Minibinder design against a putative aldolase from Photobacterium profundum

An arginine on a strand marked the site on this target, the putative 4-hydroxy-4-methyl-2-oxoglutarate aldolase of Photobacterium profundum. The site also took in two strand methionines and loops bearing aromatic, polar and charged side chains. The binder was a 78-residue protein of three helices. Nothing was assayed: every structure and every effect on binding was a model's prediction.

Target sequence: MNDLLPDLCDHYEQDVRWLPLVLNDYGGKKIFYGEVVTLRCFEDNSLVRDIVSQDGTGKVLFIDGHASYNGALLGDQLALLAVKNGWQGIVINGTARDVGTLATLDLGVKALGTCPYKTVKRQTGDMNVTMTVAHTMIYPGDYLYADLNGILLSKQSLDLSVL

Starting binder: LTPEERLQQLLREAKEAYYGLREGERRAKSGSPENERRLVEAALAYDRAWAARVDHYAANPSEALDDLRVQYYRELSQ

Structure prediction before any mutation:
Amino acid sequence: MNDLLPDLCDHYEQDVRWLPLVLNDYGGKKIFYGEVVTLRCFEDNSLVRDIVSQDGTGKVLFIDGHASYNGALLGDQLALLAVKNGWQGIVINGTARDVGTLATLDLGVKALGTCPYKTVKRQTGDMNVTMTVAHTMIYPGDYLYADLNGILLSKQSLDLSVL
Amino acid sequence: LTPEERLQQLLREAKEAYYGLREGERRAKSGSPENERRLVEAALAYDRAWAARVDHYAANPSEALDDLRVQYYRELSQ
Repeated sequence: MNDLLPDLCDHYEQDVRWLPLVLNDYGGKKIFYGEVVTLRCFEDNSLVRDIVSQDGTGKVLFIDGHASYNGALLGDQLALLAVKNGWQGIVINGTARDVGTLATLDLGVKALGTCPYKTVKRQTGDMNVTMTVAHTMIYPGDYLYADLNGILLSKQSLDLSVL
Repeated sequence: LTPEERLQQLLREAKEAYYGLREGERRAKSGSPENERRLVEAALAYDRAWAARVDHYAANPSEALDDLRVQYYRELSQ
């Protein structure tokens, strides 16, 4: 399978919402999906370790970094931890680093771009909040579906066996 | 209050309102359309408070940079 989202739109038109955020794919997994965990922050990735240290089986982390290019919110160490803990992917409204390494991991990674600098640690941000990105509401517990075409959101897990 | 202090107060108040409603809904055995609407409204208000702080730092980049340097050196001294 190389494309998931077009089939979801055709089959589940009334259940999916398009997230019109243009991101680049940096991870080794190009098709990924799961239950959404949200993080809101600004130039401070200190909570990412706490989140990806938890069991992420069947989950996708959505990080709203408010489109800042001033420091990467994800690097290779945290991505490896995410893989270890079963996270399916990480979606970043912001930047990543170590993208050569990220491309080798069994993890979906979408980000606006790259920045080789890390953020400082201020212990700021919010986990598991309802938030708006690209005029689209993202609820903790939504389901996120991603491939090279982009991102869809759904209130319910979708049956993929009928595609 | 300074503009920065007003933004921090707004953010704190919006956060408390949002988390207060979220905790109340979590404890309820049945939701209601009115409570769901209030939670969405509080989430949007908290989003706006975050956006206001982000806009402040974009308009005052030397202030944001100074904060980052101070925090960075504190972490290095740990």

The starting design served as the first lead. On its helix 2, Asp47 formed a salt bridge with target Arg40, while Tyr46 and Trp50 lay against that arginine and hydrogen-bonded to target Asp126. Along the same helix, Ala43 and Leu44 met target Thr130 and Met137 respectively, and Val54 and Tyr57 met target Phe42. Helix 1 reached the target loop from Asp126 to Thr130 through Tyr18, Tyr19 and Arg22. All edits below were to the binder.

1. The binder was altered by Leu68 to Arg, Gln71 to Asp and Tyr72 to Leu. Its predicted grip on the target stayed about as it was. None of these helix 3 positions had been in steady contact. Arg68 now formed a salt bridge with target Glu43 and a hydrogen bond to the backbone of Asn70, Asp71 grazed target Val120, and Leu72 met target Tyr117. Binder Asp47, however, lost its hydrogen bonds to target Thr132 and came near the like charge of target Asp64, which may have offset the gains. The edits were not kept.

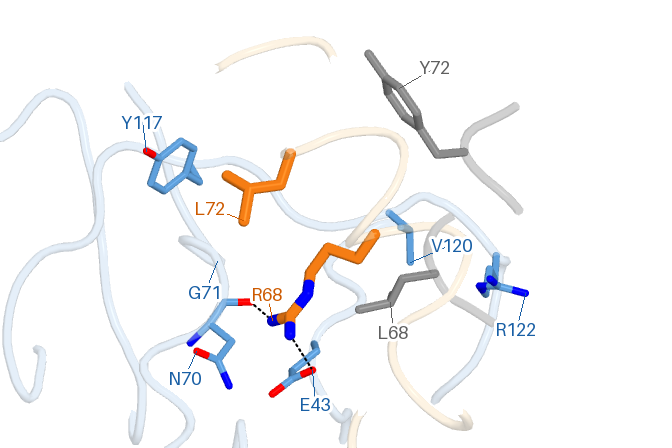
Leu68 to Arg and Tyr72 to Leu, with old side chains in gray, new ones in orange, and target residues including Glu43, Asn70, Tyr117 and Val120 in blue. Throughout, dashed lines are the polar contacts of just the one model drawn; only those that persist from model to model count as bonds in the text.

2. The predicted effect of Tyr19 to Phe, Glu25 to Gln and Gln71 to Glu on binding, judged against the current lead, was a large reduction. Tyr19 on helix 1 had touched target Val129 and hydrogen-bonded to Asp126, while the other two positions had no steady partner. Phenylalanine lacks the hydroxyl for that bond, but the variant could not be placed reliably on the target, so the cause remained unclear. The lead was unchanged.

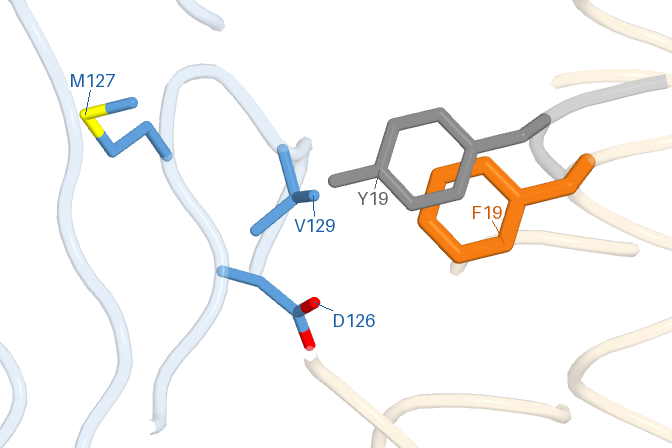
Tyr19 to Phe, with target Asp126, Met127 and Val129.

3. Carrying Leu44 to Gln, Trp50 to Glu and Val54 to His, the binder was predicted to bind far worse than the current lead. These helix 2 residues had covered target Met137, Arg40, Cys41, Phe42 and His66, and no dependable complex emerged without them. Making three hydrophobic positions polar at once probably removed much of the helix's binding face. The variant was dropped.

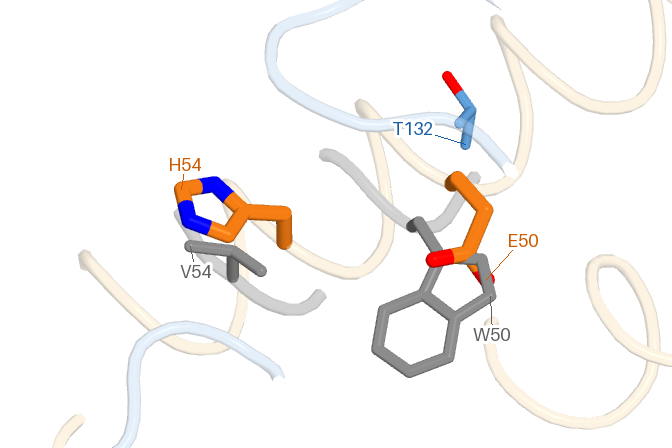
Trp50 to Glu and Val54 to His, with the old binder laid onto the new pose and target Thr132 drawn.

4. The binder bearing Trp50 to Tyr, Ser62 to Asn and Glu75 to Ala engaged the target, in the model, about as tightly as the current lead did. In a shifted pose, Tyr50 still lay against target Arg40, Cys41 and His66, and it hydrogen-bonded to the backbone of Phe42 instead of to Asp126. Binder positions 62 and 75 stayed out of contact. A second large aromatic thus appeared able to fill this spot, but the lead kept Trp50.

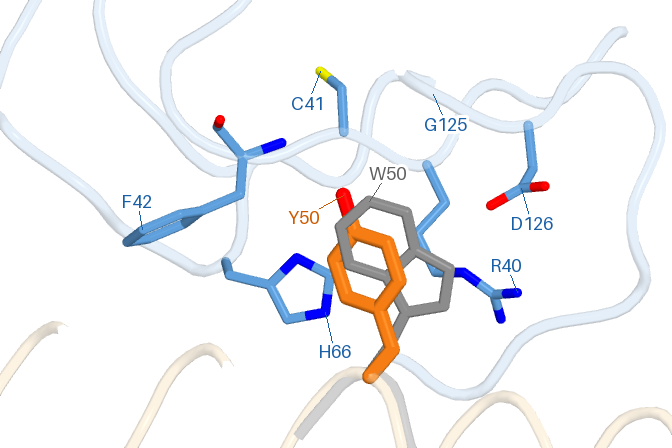
Trp50 to Tyr among target Arg40, Cys41, Phe42, His66 and Asp126.

5. Tyr46 to Glu, Trp50 to Met and Glu75 to Thr in the binder, when compared with the current lead, produced far looser predicted binding. No trustworthy pose was found. Both aromatic rings that had rested on target Arg40 were gone, and a glutamate at position 46 would have faced the like charge of target Asp126. Either could have contributed, and none of the edits was retained.

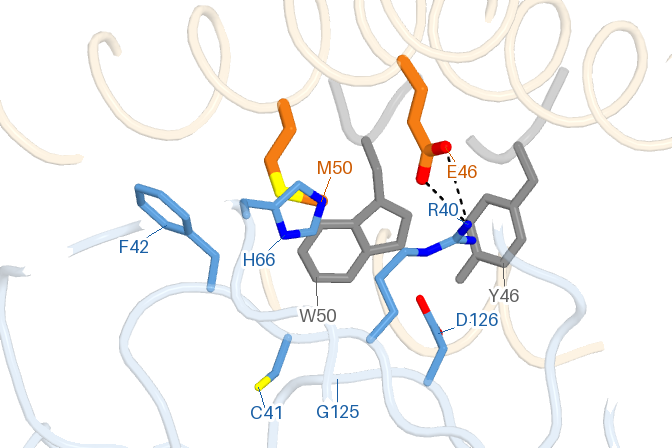
Trp50 to Met and Tyr46 to Glu, with target Arg40, Cys41, His66 and Asp126.

6. Annotation for Leu44 to Tyr, Tyr46 to Trp and Val54 to Tyr: predicted to be strongly affinity-reducing. The old side chains had fitted against target Met137, Arg40, Asp126, Phe42 and His66, and each replacement was larger. Helix 2 may have been too crowded to seat, although the modelled complex was too uncertain to show this. The current lead stood.

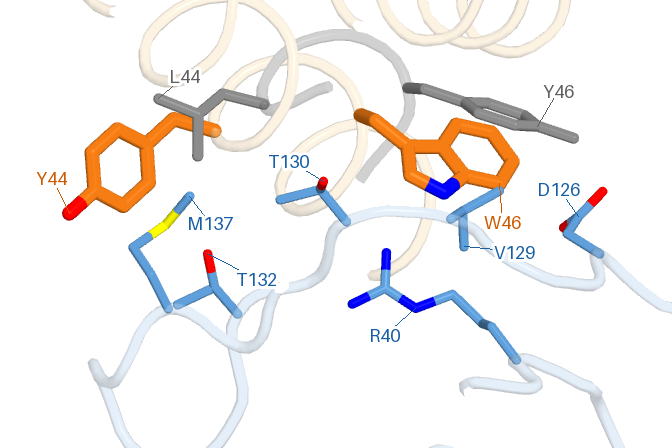
Tyr46 to Trp and Leu44 to Tyr, with target Arg40, Asp126, Thr132 and Met137.

7. The binder was altered by Glu25 to Gln, Pro61 to Arg and Arg69 to Tyr. Its predicted grip was thereby greatly tightened. None of the old residues had held a steady contact. Now Arg61, in the loop after helix 2, paired with the opposite charge of target Glu43, and Tyr69 on helix 3 rested on target Thr124, while Gln25 remained free. The pose also shifted, bringing binder Asp55, Ala58 and Val70 to target His66, Phe42 and Arg122 respectively. The wider footprint may have helped, but no single edit could be credited. This variant became the current lead.

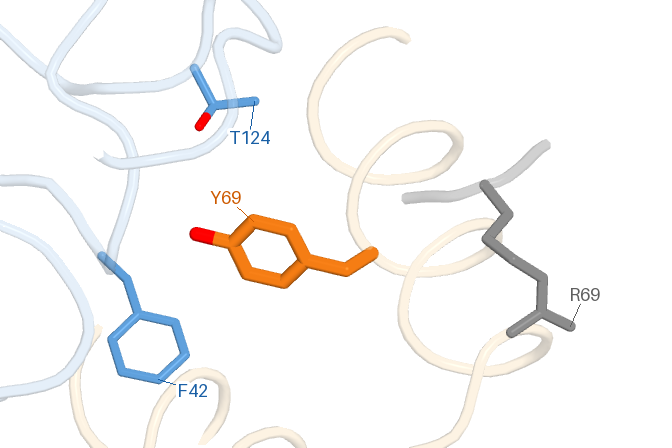
Arg69 to Tyr near target Phe42 and Thr124, with the old binder laid onto the new pose.

8. The computed effect of Ala43 to Tyr, Tyr46 to Val and Asp55 to Asn on binding, judged against the current lead, was a large reduction. On helix 2, Ala43 had sat against target Thr130, Tyr46 had linked target Arg40 and Asp126, and Asp55 had hydrogen-bonded to target His66. The new contacts could not be read with confidence. Added bulk at 43 and the missing ring and hydroxyl at 46 were plausible causes. The edits were discarded.

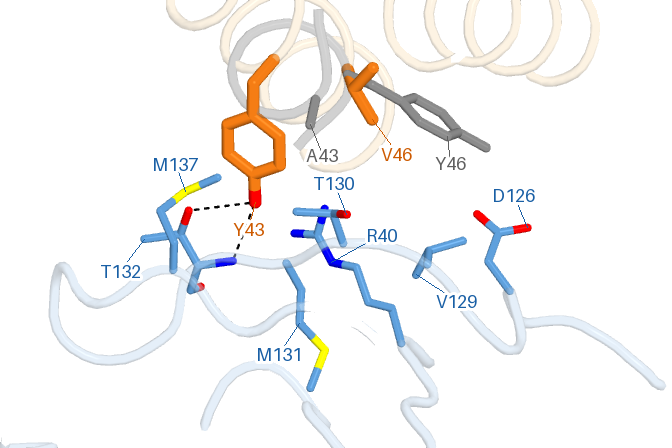
Ala43 to Tyr and Tyr46 to Val, with target Arg40, Asp126, Thr130 and Met137.

9. Carrying Val40 to Pro and Gln71 to Glu, the binder was predicted to bind slightly better than the current lead. Pro40 on helix 2 only brushed target Met137 and Tyr139, as the valine had, and binder position 71 remained without a partner. The contacts did not explain the small gain. Both edits were carried forward.

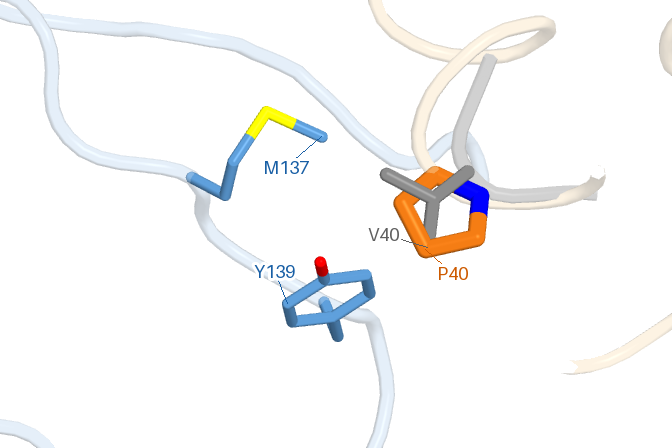
Val40 to Pro beside target Met137 and Tyr139.

10. The binder bearing Asp47 to Trp, Asp67 to Gln and Tyr73 to Asp was modelled to engage the target far less tightly than the current lead did. Asp47 had paired with target Arg40, Asp67 had grazed target Arg122, and Tyr73 on helix 3 had covered target Thr124 and Gly125. The variant had no reliable placement. Trading a salt bridge for a bulky ring was a likely cost, as was losing the tyrosine. The lead was retained.

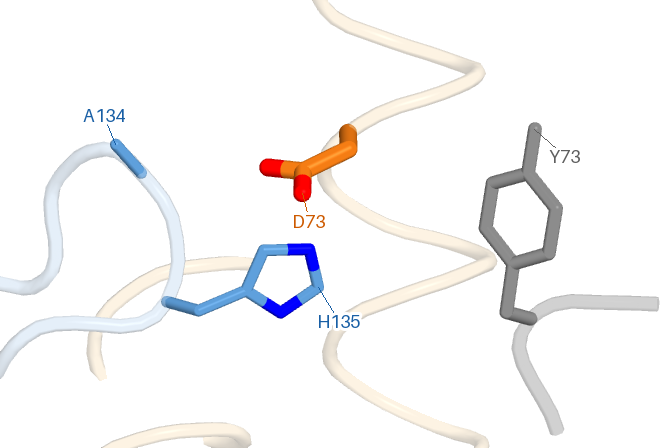
Tyr73 to Asp, with the old binder laid onto the new pose and target Ala134 and His135 drawn.

11. Leu1 to Met, Leu7 to Phe and Tyr19 to His, when compared with the current lead, produced far tighter predicted binding. Tyr19 had by then only skimmed target Val129, and none of the three new residues made a steady contact. Nearby on helix 1, Tyr18 settled against target Asp126, Leu21 met target Val129, and Arg22 gained a hydrogen bond to the backbone of target Met127. The benefit may therefore have been indirect, through the seating of that helix. The variant became the current lead.

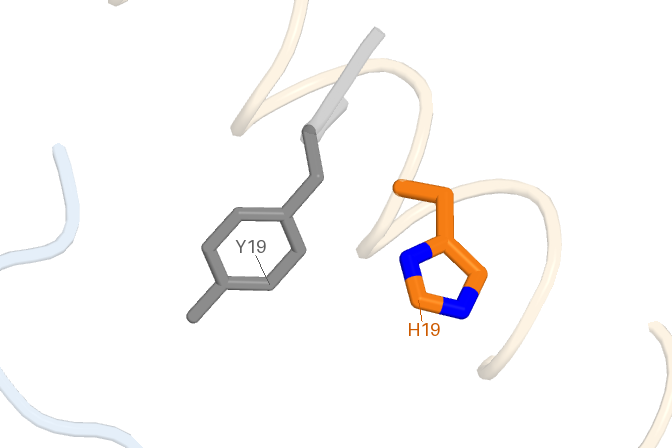
Tyr19 to His, with the old binder laid onto the new pose and no target residue close enough to draw.

12. Annotation for Tyr18 to Arg and Leu21 to Phe: affinity-reducing in the prediction. Despite its complementary charge, Arg18 scarcely reached target Asp126, on which the tyrosine had rested. Phe21 spread from target Val129 onto Thr130, and binder Gln25 lost a hydrogen bond to that threonine. New bonds from binder Trp50 and Arg53 to target Asp126 apparently did not make up for the altered fit of helix 1. The edits were not kept.

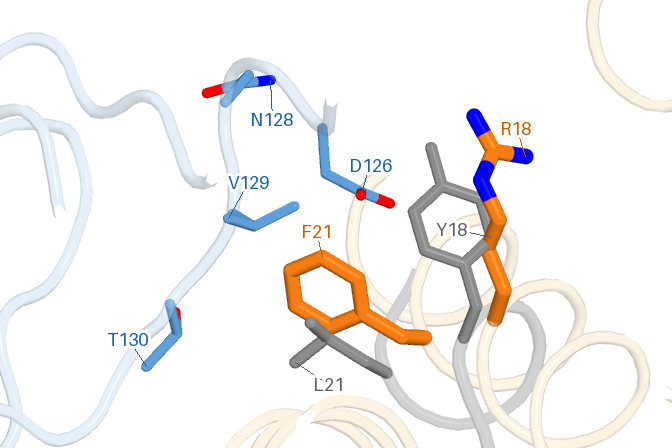
Leu21 to Phe and Tyr18 to Arg, with target Asp126, Asn128, Val129 and Thr130.

13. The binder was altered by Leu44 to Trp, Arg61 to Tyr and Asp66 to Gln. Its modelled grip remained much as it was. Trp44 lay on target Met137 as the leucine had, suggesting room for a larger hydrophobic group. Tyr61 gave up the salt bridge to target Glu43, and Gln66 replaced the one to target Arg122 with a hydrogen bond. Neither ion pair seemed essential in this combination. The lead did not change.

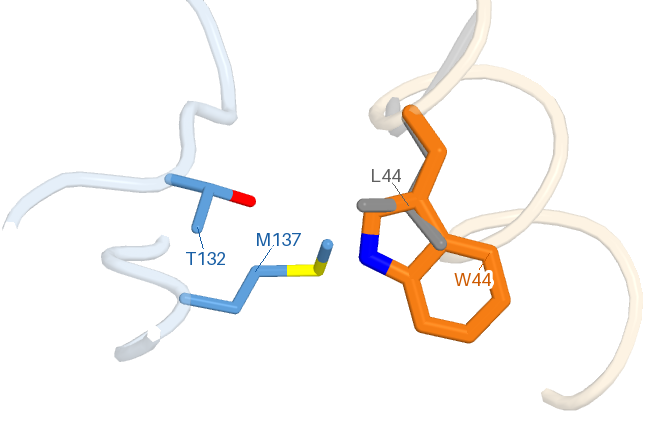
Leu44 to Trp, with target Thr132 and Met137.

14. The predicted effect of Ala43 to Leu, Asp47 to Thr and Arg61 to Ile on binding, judged against the current lead, was a large reduction. The edits removed the charges that had paired with target Arg40 and Glu43 and enlarged a residue close against target Thr130 and Met137. No credible complex resulted. Since variant 13 had tolerated the loss of Arg61, binder positions 43 and 47 were the likelier causes. The variant was set aside.

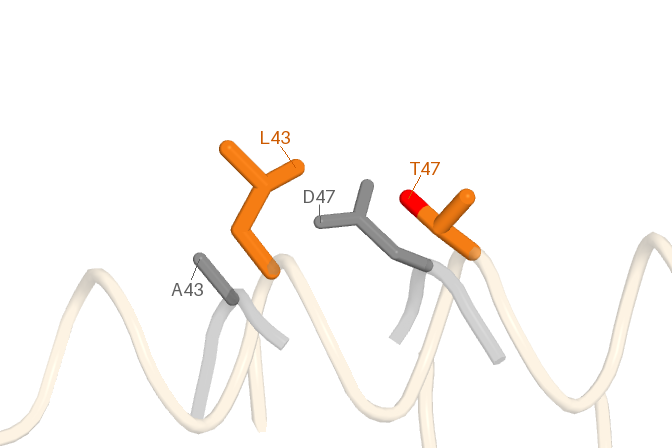
Asp47 to Thr and Ala43 to Leu, with the old binder laid onto the new pose and no target residue near enough to draw.

15. Carrying Glu16 to Val, Gln25 to Glu and Glu36 to Met, the binder was expected to bind like the current lead. Gln25 on helix 1 had hydrogen-bonded to target Thr130 and the backbone of Asn128. Glu25 bonded to both the side chain and backbone of Thr130, so either polar residue seemed to serve. Binder positions 16 and 36 had no lasting contact before or after. The edits were not adopted.

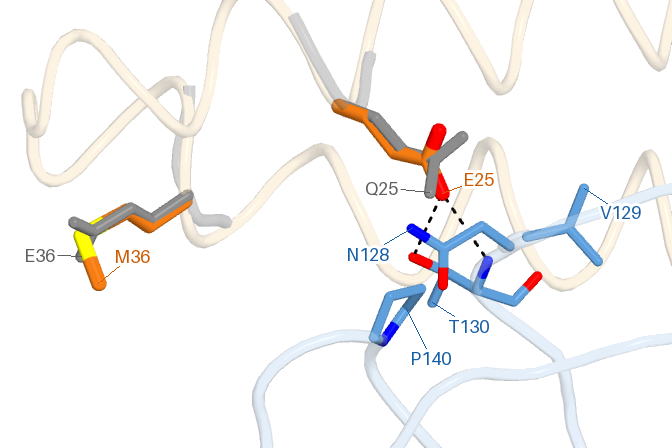
Gln25 to Glu and Glu36 to Met, with target Asn128, Val129, Thr130 and Pro140.

16. The binder bearing Gln25 to Glu, Arg61 to Pro and Tyr69 to Arg was predicted to engage the target about as tightly as the current lead did. Glu25 again bonded to target Thr130, Pro61 lost the bridge to target Glu43, and Arg69 stayed on target Thr124 while bonding to the backbone of Phe42. These edits exactly reversed variant 7, so its large benefit apparently depended on the surrounding sequence, which had since changed. The lead stayed in place.

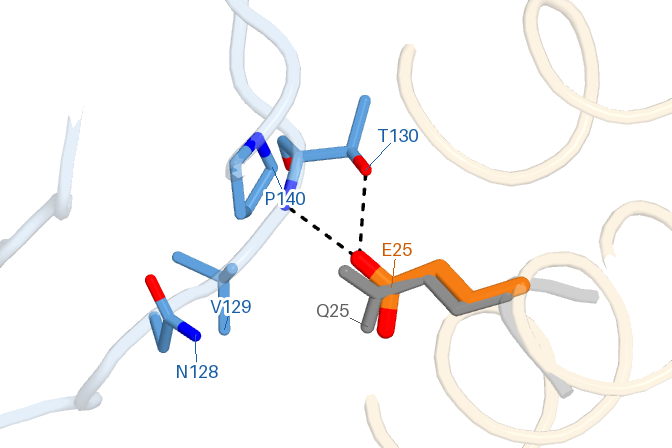
Gln25 to Glu, with target Asn128, Val129, Thr130 and Pro140.

17. Ala43 to His and Val54 to Ile, when compared with the current lead, produced looser predicted binding. Ile54 kept the valine's partners, target Phe42 and His66. His43 added hydrogen bonds along the target backbone from Thr130 to Thr132, but binder Pro40 and Leu44 came off target Met137, and binder Asp47 came off target Met131. The larger residue may have propped helix 2 away from the methionines, although the two edits were not separated. Neither was kept.

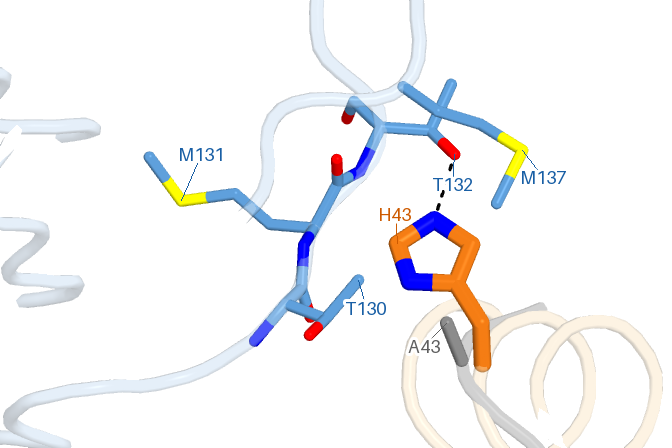
Ala43 to His, with target Thr130, Met131, Thr132 and Met137.

The best design overall was variant 11, predicted to bind far better than the start and modelled with a confident interface. It carried Glu25 to Gln, Pro61 to Arg and Arg69 to Tyr from variant 7, Val40 to Pro and Gln71 to Glu from variant 9, and its own Leu1 to Met, Leu7 to Phe and Tyr19 to His.

Final binder: MTPEERFQQLLREAKEAYHGLREGQRRAKSGSPENERRLPEAALAYDRAWAARVDHYAANRSEALDDLYVEYYRELSQ

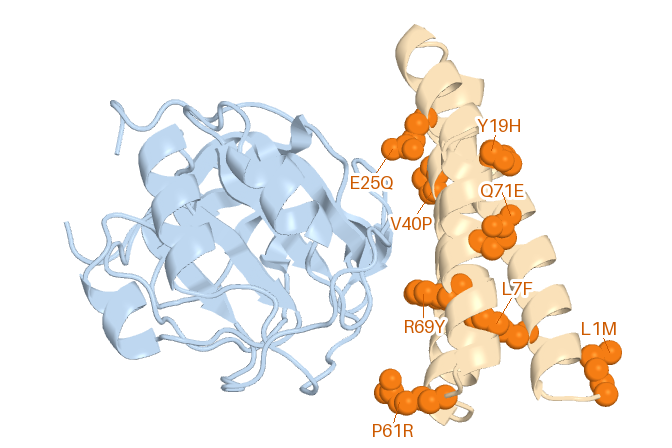
The whole final complex, with the target in pale blue, the binder in pale orange, and side chains that differ from the start as orange spheres.

The predictions favored a binder centred on helix 2, with Asp47 pairing with target Arg40, Tyr46 spanning target Arg40 and Asp126, and a large aromatic, Trp or Tyr, at position 50 against target Arg40, Cys41 and His66. Around this core they favored a small Ala43, a hydrophobic residue at 44 over target Met137, and Val54, Tyr57 and Ala58 around target Phe42. Most of these preferences were inferred from grouped edits or from contacts alone.

On the flanks, the favored binder met the target loop from Asp126 to Thr130 with Tyr18, Leu21, Arg22 and either Gln or Glu at 25, and laid helix 3 along the target stretch from Arg122 to Asp126, with Tyr73 on Thr124 and Gly125. The outer salt bridges to target Glu43 and Arg122 appeared optional. The predictions disfavored combinations that removed binder Asp47, replaced Tyr46, enlarged Ala43 or made the hydrophobic face of helix 2 polar, and extra hydrogen bonds did not by themselves bring tighter predicted binding.